The target was a CRM domain-containing protein from Verrucomicrobiota, possibly a single domain of it: MSAPLTTRQICDLRGRAQRLEAVLKLGKLGITDGFLKSVNEALDQHELIKIKFADLKDQKRELAPQLATLTTSTLVTLIGNVAVLYRQQADPEKRKVDLD

The starting binder was a 121-residue nanobody: QVQLQESGGGVVGPGGSLRLACAFSGRTSSIYVMAWFRQTPGEERDFVAAITMSDGTTSYGDFVEGRFTITRDNAKNTVNLQMNFLKPEDTADYYCAAFVLIGQYRQKTYWGQGTQVTVSS

Here is the predicted structure of the unmutated complex.
Amino acid sequence: MSAPLTTRQICDLRGRAQRLEAVLKLGKLGITDGFLKSVNEALDQHELIKIKFADLKDQKRELAPQLATLTTSTLVTLIGNVAVLYRQQADPEKRKVDLD
Amino acid sequence: QVQLQESGGGVVGPGGSLRLACAFSGRTSSIYVMAWFRQTPGEERDFVAAITMSDGTTSYGDFVEGRFTITRDNAKNTVNLQMNFLKPEDTADYYCAAFVLIGQYRQKTYWGQGTQVTVSS
């Protein structure tokens, strides 16, 4: 596990996330190995991603932390039906999100 | 490298119980989550249960409805899934998964071979 993000870092990520489009939608199947693979690939490519709850919205408070745990990412925020996840890319040359 | 060996599957009547076990070995200190998934033919593997290795926090898929309990035995490097009040809908191949973090950021998932659970009507 990487070090926890500071409050300042979380606020910075929230600001950056406002301009993002959702890259993935969680549907009625919920968390599957295929969905987790897609989330991990999106995190590797973009580091900061939005996931929209297209279904299962009444479970979002449980599902969003589960997604973060299963992908070793940070749940930056959950607003409305959108979860924002962050995980730094392992390859420094592929990193796109600059944190202090 | 992480190796996983599931056991405990079988045939049981509705309302019955089974206890699945997953022995894990190899680079086990890099495992951050152990989990169970299940799969029926033609479908993706559905999340069943997970346990976080650092603090023992558990989580469960919605369909579990309190009937399953994931536990771990640190001394034996195993995780178990106690399955109670089994329904025909629980019939599936059950897979153990190890979620591994190499360094701080590289995620990799290892899968077992699966163990069949059949709940016959």

The site spanned helical target residues, including Asp33, Leu36, Asn40, Gln66, Thr69 and Leu70, and loop residues, including Ser2, Ile31, Thr72 and Arg87 to Ala90. The nanobody, numbered sequentially here, used both framework and CDR loops to cover it. Its Arg45 and Phe47 formed backbone hydrogen bonds with target Asp33 and Ile31, its Phe37 and Phe99 lay against target Leu36, and its Tyr32 hydrogen-bonded to target Thr72.

Nothing here rests on binding measurements; all structures and effects are predictions. Each variant was made from, and compared with, the best design so far, called the parent sequence.

The first variant, with histidine in place of Tyr105 in CDR3, came out behind in the prediction. The tyrosine had rested against target Ser2, Gln88 and Ala90 and hydrogen-bonded to Gln88. No reliable binding arrangement emerged with histidine, whose smaller ring may have fallen short of these residues.

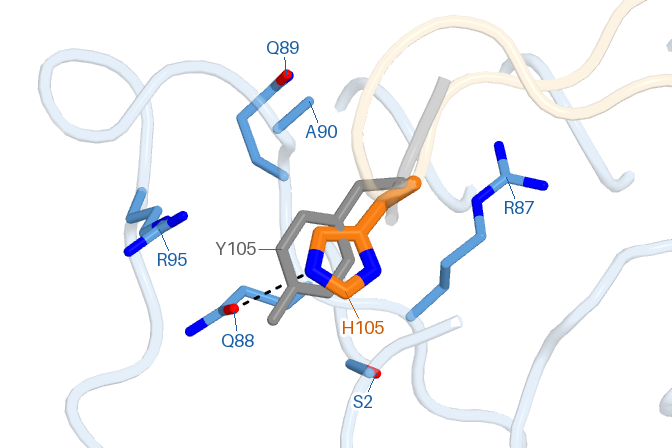
Histidine (orange) in place of Tyr105 (gray), with target residues in blue, including Ser2, Gln88 and Ala90. Here and below, any dashes link polar atoms that lie close in one sampled model; the text counts only contacts that most of the models share.

Methionine in place of Tyr32, leucine in place of Val33 and valine in place of Thr52 together gave a variant expected to be a much weaker binder. Methionine could not reproduce the tyrosine's hydroxyl bond to target Thr72, while Val33 and Thr52 had only grazed the helix around target Thr69. The complex became uncertain, and no single edit could be blamed.

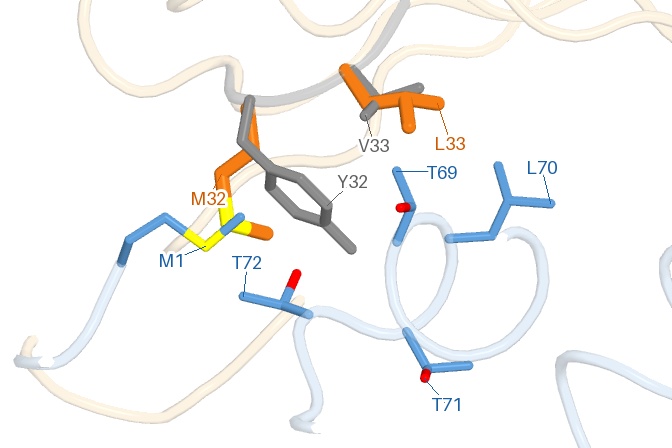
Methionine in place of Tyr32 and leucine in place of Val33, overlaid on the earlier pose near target Thr69, Leu70 and Thr72.

With alanine in place of Ser59 and arginine in place of Tyr105, the design fell far behind in the prediction. The serine had lain against target Gln66, and the tyrosine against the Gln88 loop. The model could not place this variant reliably, and the two effects were inseparable.

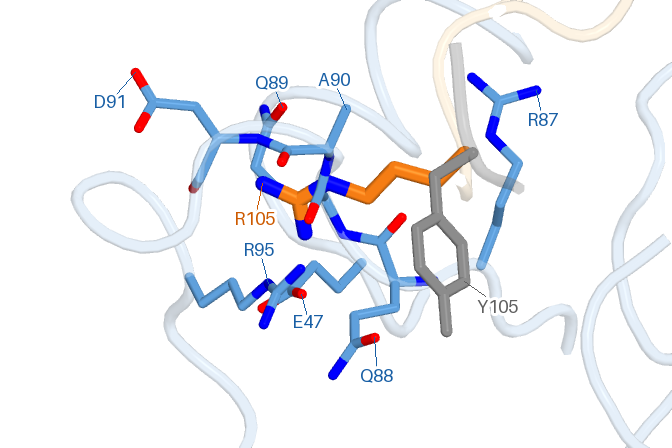
Arginine in place of Tyr105, overlaid on the earlier pose near target Arg87, Gln88, Ala90 and Arg95.

Leucine in place of Ile102, arginine in place of Gln107 and isoleucine in place of Thr109 were together expected to weaken binding. Of the original residues, only Gln107 had a steady contact, a hydrogen bond to target Asn40. With no dependable model of the new complex, the cause remained open.

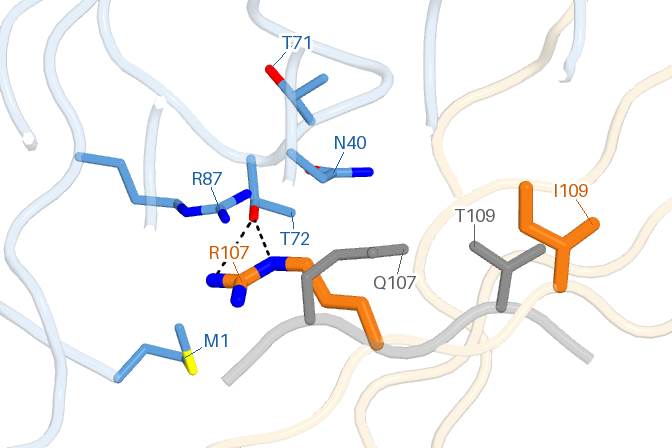
Arginine in place of Gln107 and isoleucine in place of Thr109, with target Asn40, Thr72 and Arg87.

Arginine in place of Gln104 came out ahead in the prediction and gave a new parent sequence. The glutamine had packed against target Ser2, which the arginine only brushed, but binder Gln107 now lay against target Thr72. Any benefit may therefore have come indirectly, through a shift of CDR3.

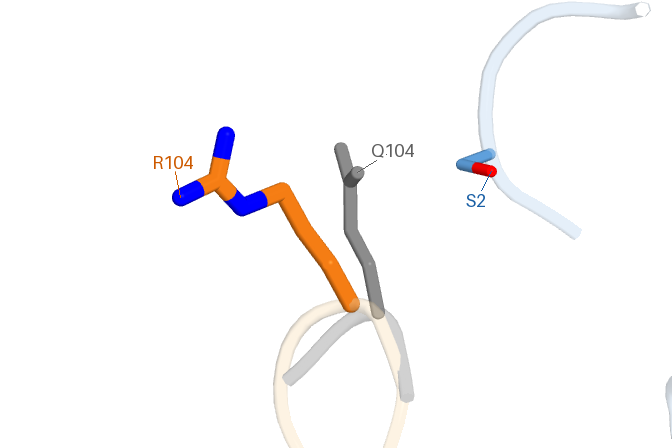
Arginine in place of Gln104, beside target Ser2.

A much weaker binder was expected from tyrosine in place of Thr52 in CDR2. The threonine had just reached target Thr69, and the variant found no convincing fit. A broad, rigid ring may have been hard to accommodate against that helix.

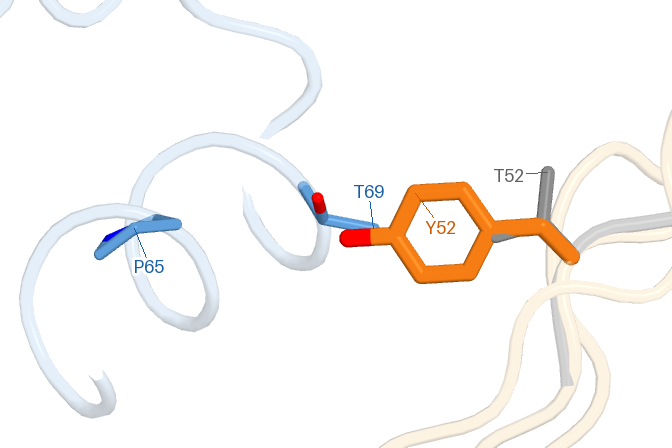
Tyrosine in place of Thr52, overlaid on the earlier pose near target Pro65 and Thr69.

Glycine in place of Ser59 was expected to make a stronger binder and was carried forward. Contact with target Gln66 dwindled, binder Tyr60 lost its backbone hydrogen bond to that residue, and binder Phe99 left target Leu36. Meanwhile, binder Asp62 traded packing on target Gln59 for a backbone hydrogen bond to it and settled against target Leu56. Removing the side chain perhaps let this edge of the nanobody sit more comfortably.

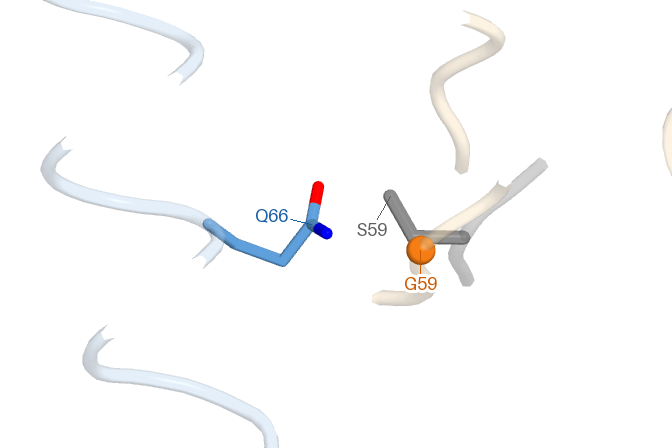
Glycine in place of Ser59, beside target Gln66.

Arginine in place of Tyr105, now on its own, came out far behind in the prediction. The tyrosine's packing and hydrogen bond at the target's Gln88 loop gave way to an unresolved interface. A flexible cation was plausibly a poor substitute for a flat ring, especially near target Arg87 and Arg95.

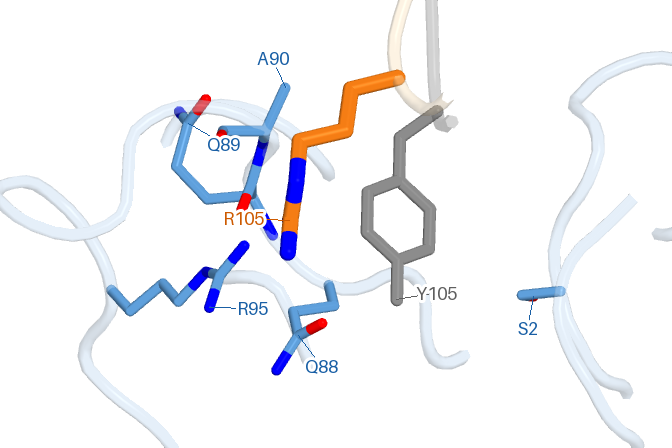
Arginine in place of Tyr105, overlaid on the earlier pose near target Gln88, Ala90 and Arg95.

Threonine in place of Leu101 in CDR3 was also expected to give a much weaker binder. The leucine had packed against target Met1 and Thr72, and no trustworthy complex emerged without it. The shorter, more polar threonine probably covered that surface poorly.

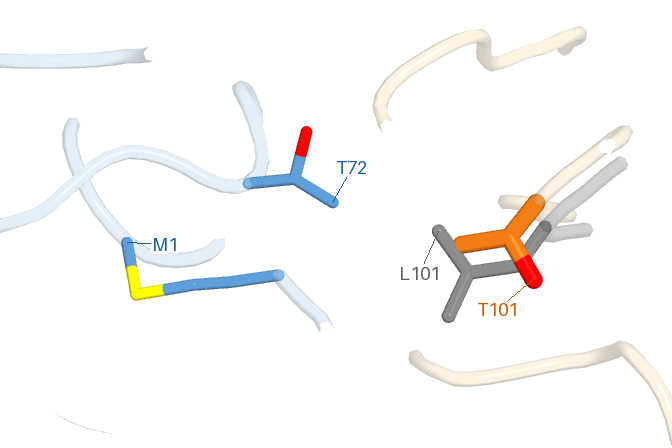
Threonine in place of Leu101, with target Met1 and Thr72.

Phenylalanine in place of Leu101 left the design far behind in the prediction. It retained hydrophobic character beside target Met1 and Thr72, yet the binder's placement was again uncertain. Taken with the threonine result, this suggested that leucine's size and shape mattered.

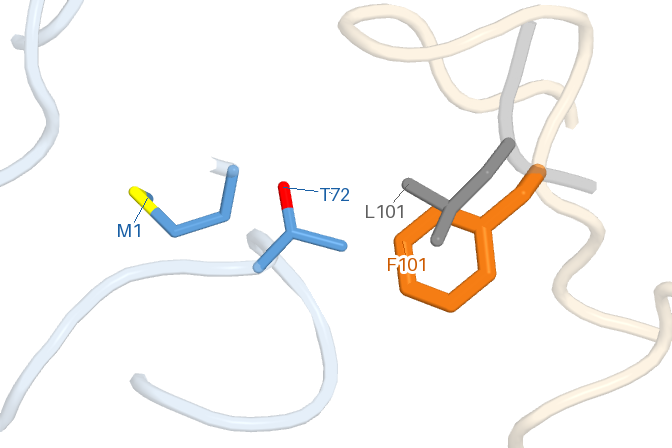
Phenylalanine in place of Leu101, with target Met1 and Thr72.

With lysine in place of Tyr105, the expectation was a much weaker binder. No well-defined interface replaced the tyrosine's contacts with target Ser2, Gln88 and Ala90. Histidine, arginine and lysine had all lost ground, which pointed to a need for the large, neutral ring and its hydroxyl.

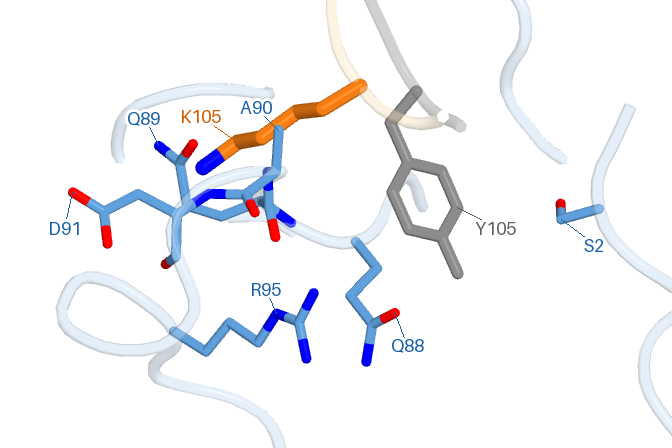
Lysine in place of Tyr105, overlaid on the earlier pose near target Gln88, Ala90 and Arg95.

Arginine in place of Gln107 with isoleucine in place of Thr109 came out ahead in the prediction, and both entered the parent sequence. Position 107 exchanged its hydrogen bond to target Asn40 for one to Thr72 and lay against target Arg87 despite their like charges, as guanidinium groups sometimes do. Ile109 made no lasting contact. Binder Tyr32 gained a hydrogen bond to the backbone of target Leu70 and binder Phe99 regained target Leu36, although binder Tyr105 stopped packing on target Gln88. The pair's earlier setback might have reflected the accompanying edit at 102 or the different parent sequence.

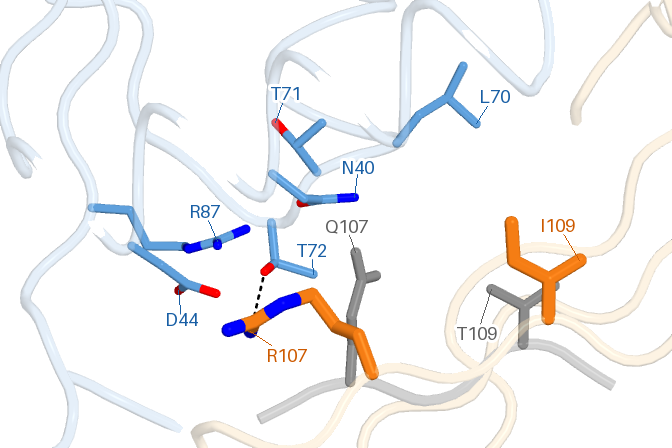
Arginine in place of Gln107 and isoleucine in place of Thr109, with target Asn40, Thr72 and Arg87.

Isoleucine in place of Val33, combined with serine in place of Gly59, was expected to bind much more weakly. Both added packing, the isoleucine on target Thr69 and Leu70 and the serine on target Gln66. However, binder Tyr32 lost its bond to target Leu70, and binder Asp62 lost target Leu56 and its backbone bond to target Gln59. The extra bulk may have displaced more useful contacts.

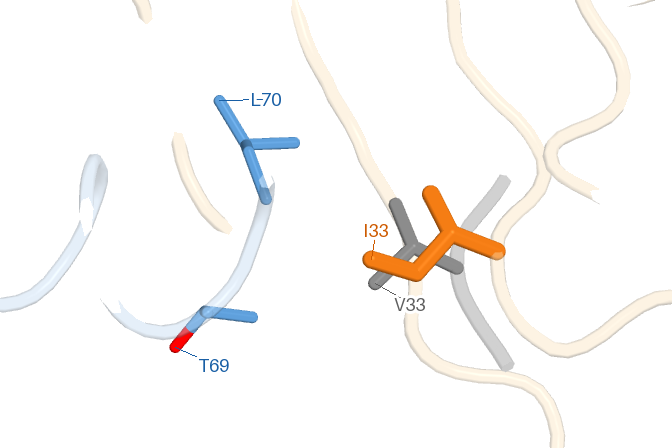
Isoleucine in place of Val33, with target Thr69 and Leu70.

Asparagine in place of Thr52 fell far behind in the prediction. The light contact with target Thr69 disappeared. Farther away, binder Phe37 came off target Asp33 and Leu36, and binder Arg45 lost a backbone hydrogen bond to Asp33, suggesting that a small CDR2 edit could unsettle the framework contacts.

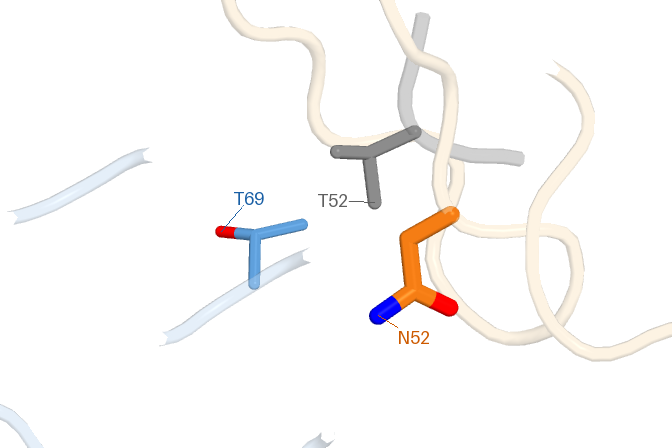
Asparagine in place of Thr52, beside target Thr69.

Glycine in place of Ala50, lysine in place of Thr52 and glutamate in place of Arg106 yielded a variant expected to be a stronger binder, which became the parent sequence. The lysine packed against target Thr69, perhaps because its long, flexible chain could follow the helix surface, and binder Tyr32 gained packing on target Leu70. Gly50 gave up the alanine's faint contacts with target Gln66 and Leu70, while position 106 had no steady contact before or after. The gain could not be assigned to one edit.

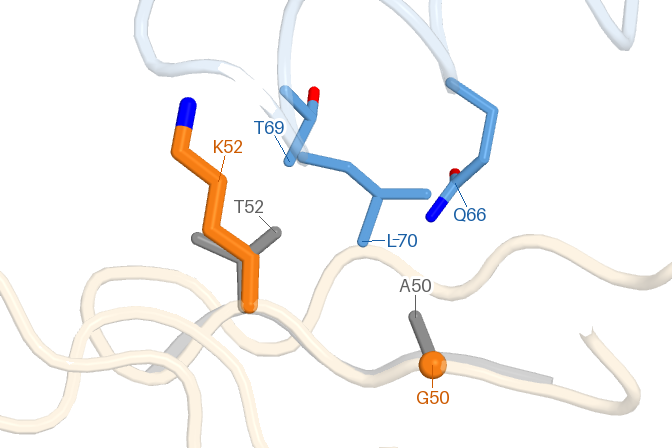
Lysine in place of Thr52 and glycine in place of Ala50, with target Gln66, Thr69 and Leu70.

Serine in place of Gly59, this time alone, came out far behind in the prediction. Packing on target Gln66 returned, but binder Asp62 again lost its backbone bond to target Gln59, and binder Tyr105 lost a hydrogen bond to target Arg95. The serine might thus have sufficed to explain the earlier setback alongside Ile33.

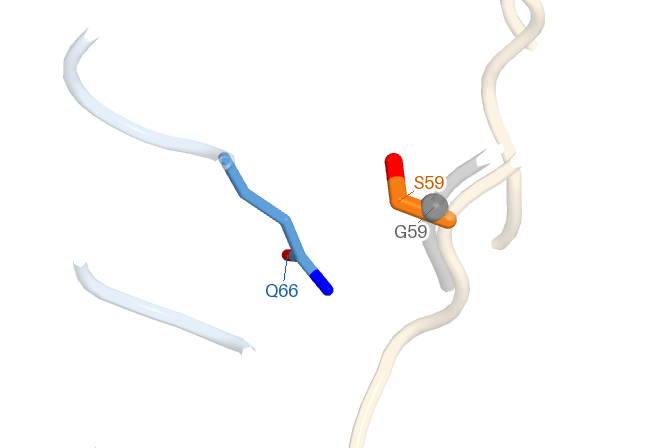
Serine in place of Gly59, beside target Gln66.

Asparagine in place of Lys52, aspartate in place of Gly59 and lysine in place of Arg107 produced a variant expected to be a much weaker binder. The modelled nanobody moved to a different surface, where its Asp59 formed a salt bridge with target Arg14, its Lys107 paired with target Asp12 and Asp98, and its Asn52 hardly made contact. These charge pairs apparently did not compensate for leaving the original site.

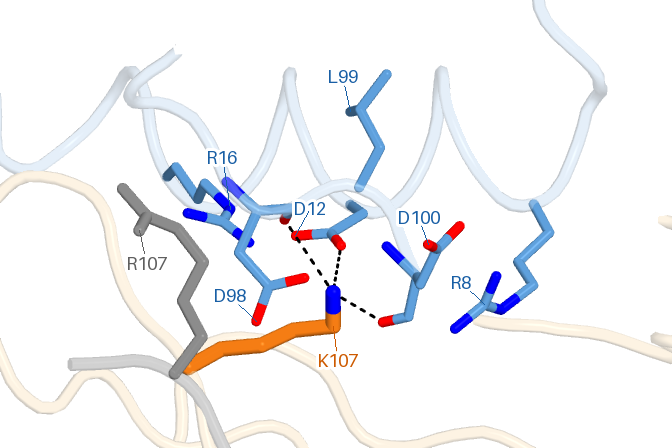
Lysine in place of Arg107, with the previous binder overlaid on the new pose near target Asp12, Asp98 and Asp100.

The best design overall carried Gly50, Lys52, Gly59, Arg104, Glu106, Arg107 and Ile109. It came out far ahead of the starting nanobody in the prediction, with a confidently modelled interface.

Its sequence was: QVQLQESGGGVVGPGGSLRLACAFSGRTSSIYVMAWFRQTPGEERDFVAGIKMSDGTTGYGDFVEGRFTITRDNAKNTVNLQMNFLKPEDTADYYCAAFVLIGRYERKIYWGQGTQVTVSS

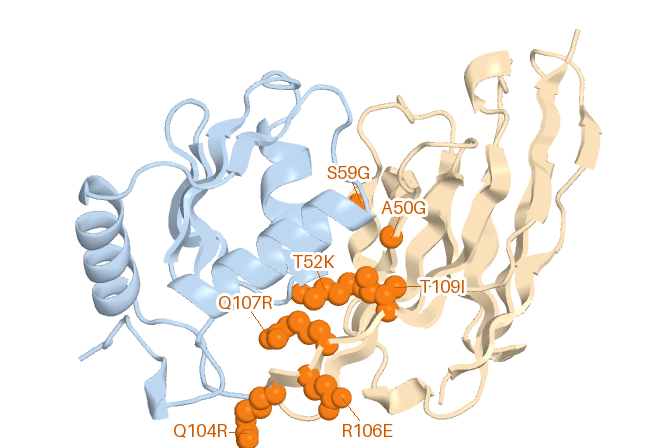
The final complex, with the target in pale blue, the binder in pale orange and side chains differing from the start as orange spheres.

For this target, the predictions favored a binder that kept backbone hydrogen bonds from its Arg45 and Phe47 to target Asp33 and Ile31, with aromatic side chains at binder positions 37, 47, 99 and 111 covering target Ile31, Asp33, Leu36 and Leu70. These binder positions were never varied, so their role was inferred from contacts alone. Binder Tyr32 supplied both a ring and a hydrogen bond at target Leu70, and tyrosine was preferred at 105 for the target's Gln88 loop and Arg95. Leucine was preferred at 101, although it made no steady contact in the final model. Glycine was favored at 59, and, within combined edits, so were long side chains at 52 and 107: lysine against target Thr69 and arginine reaching target Thr72. The predictions argued against histidine or a cation at 105, threonine or phenylalanine at 101, tyrosine or asparagine at 52, and restoring serine at 59, even though it added local packing.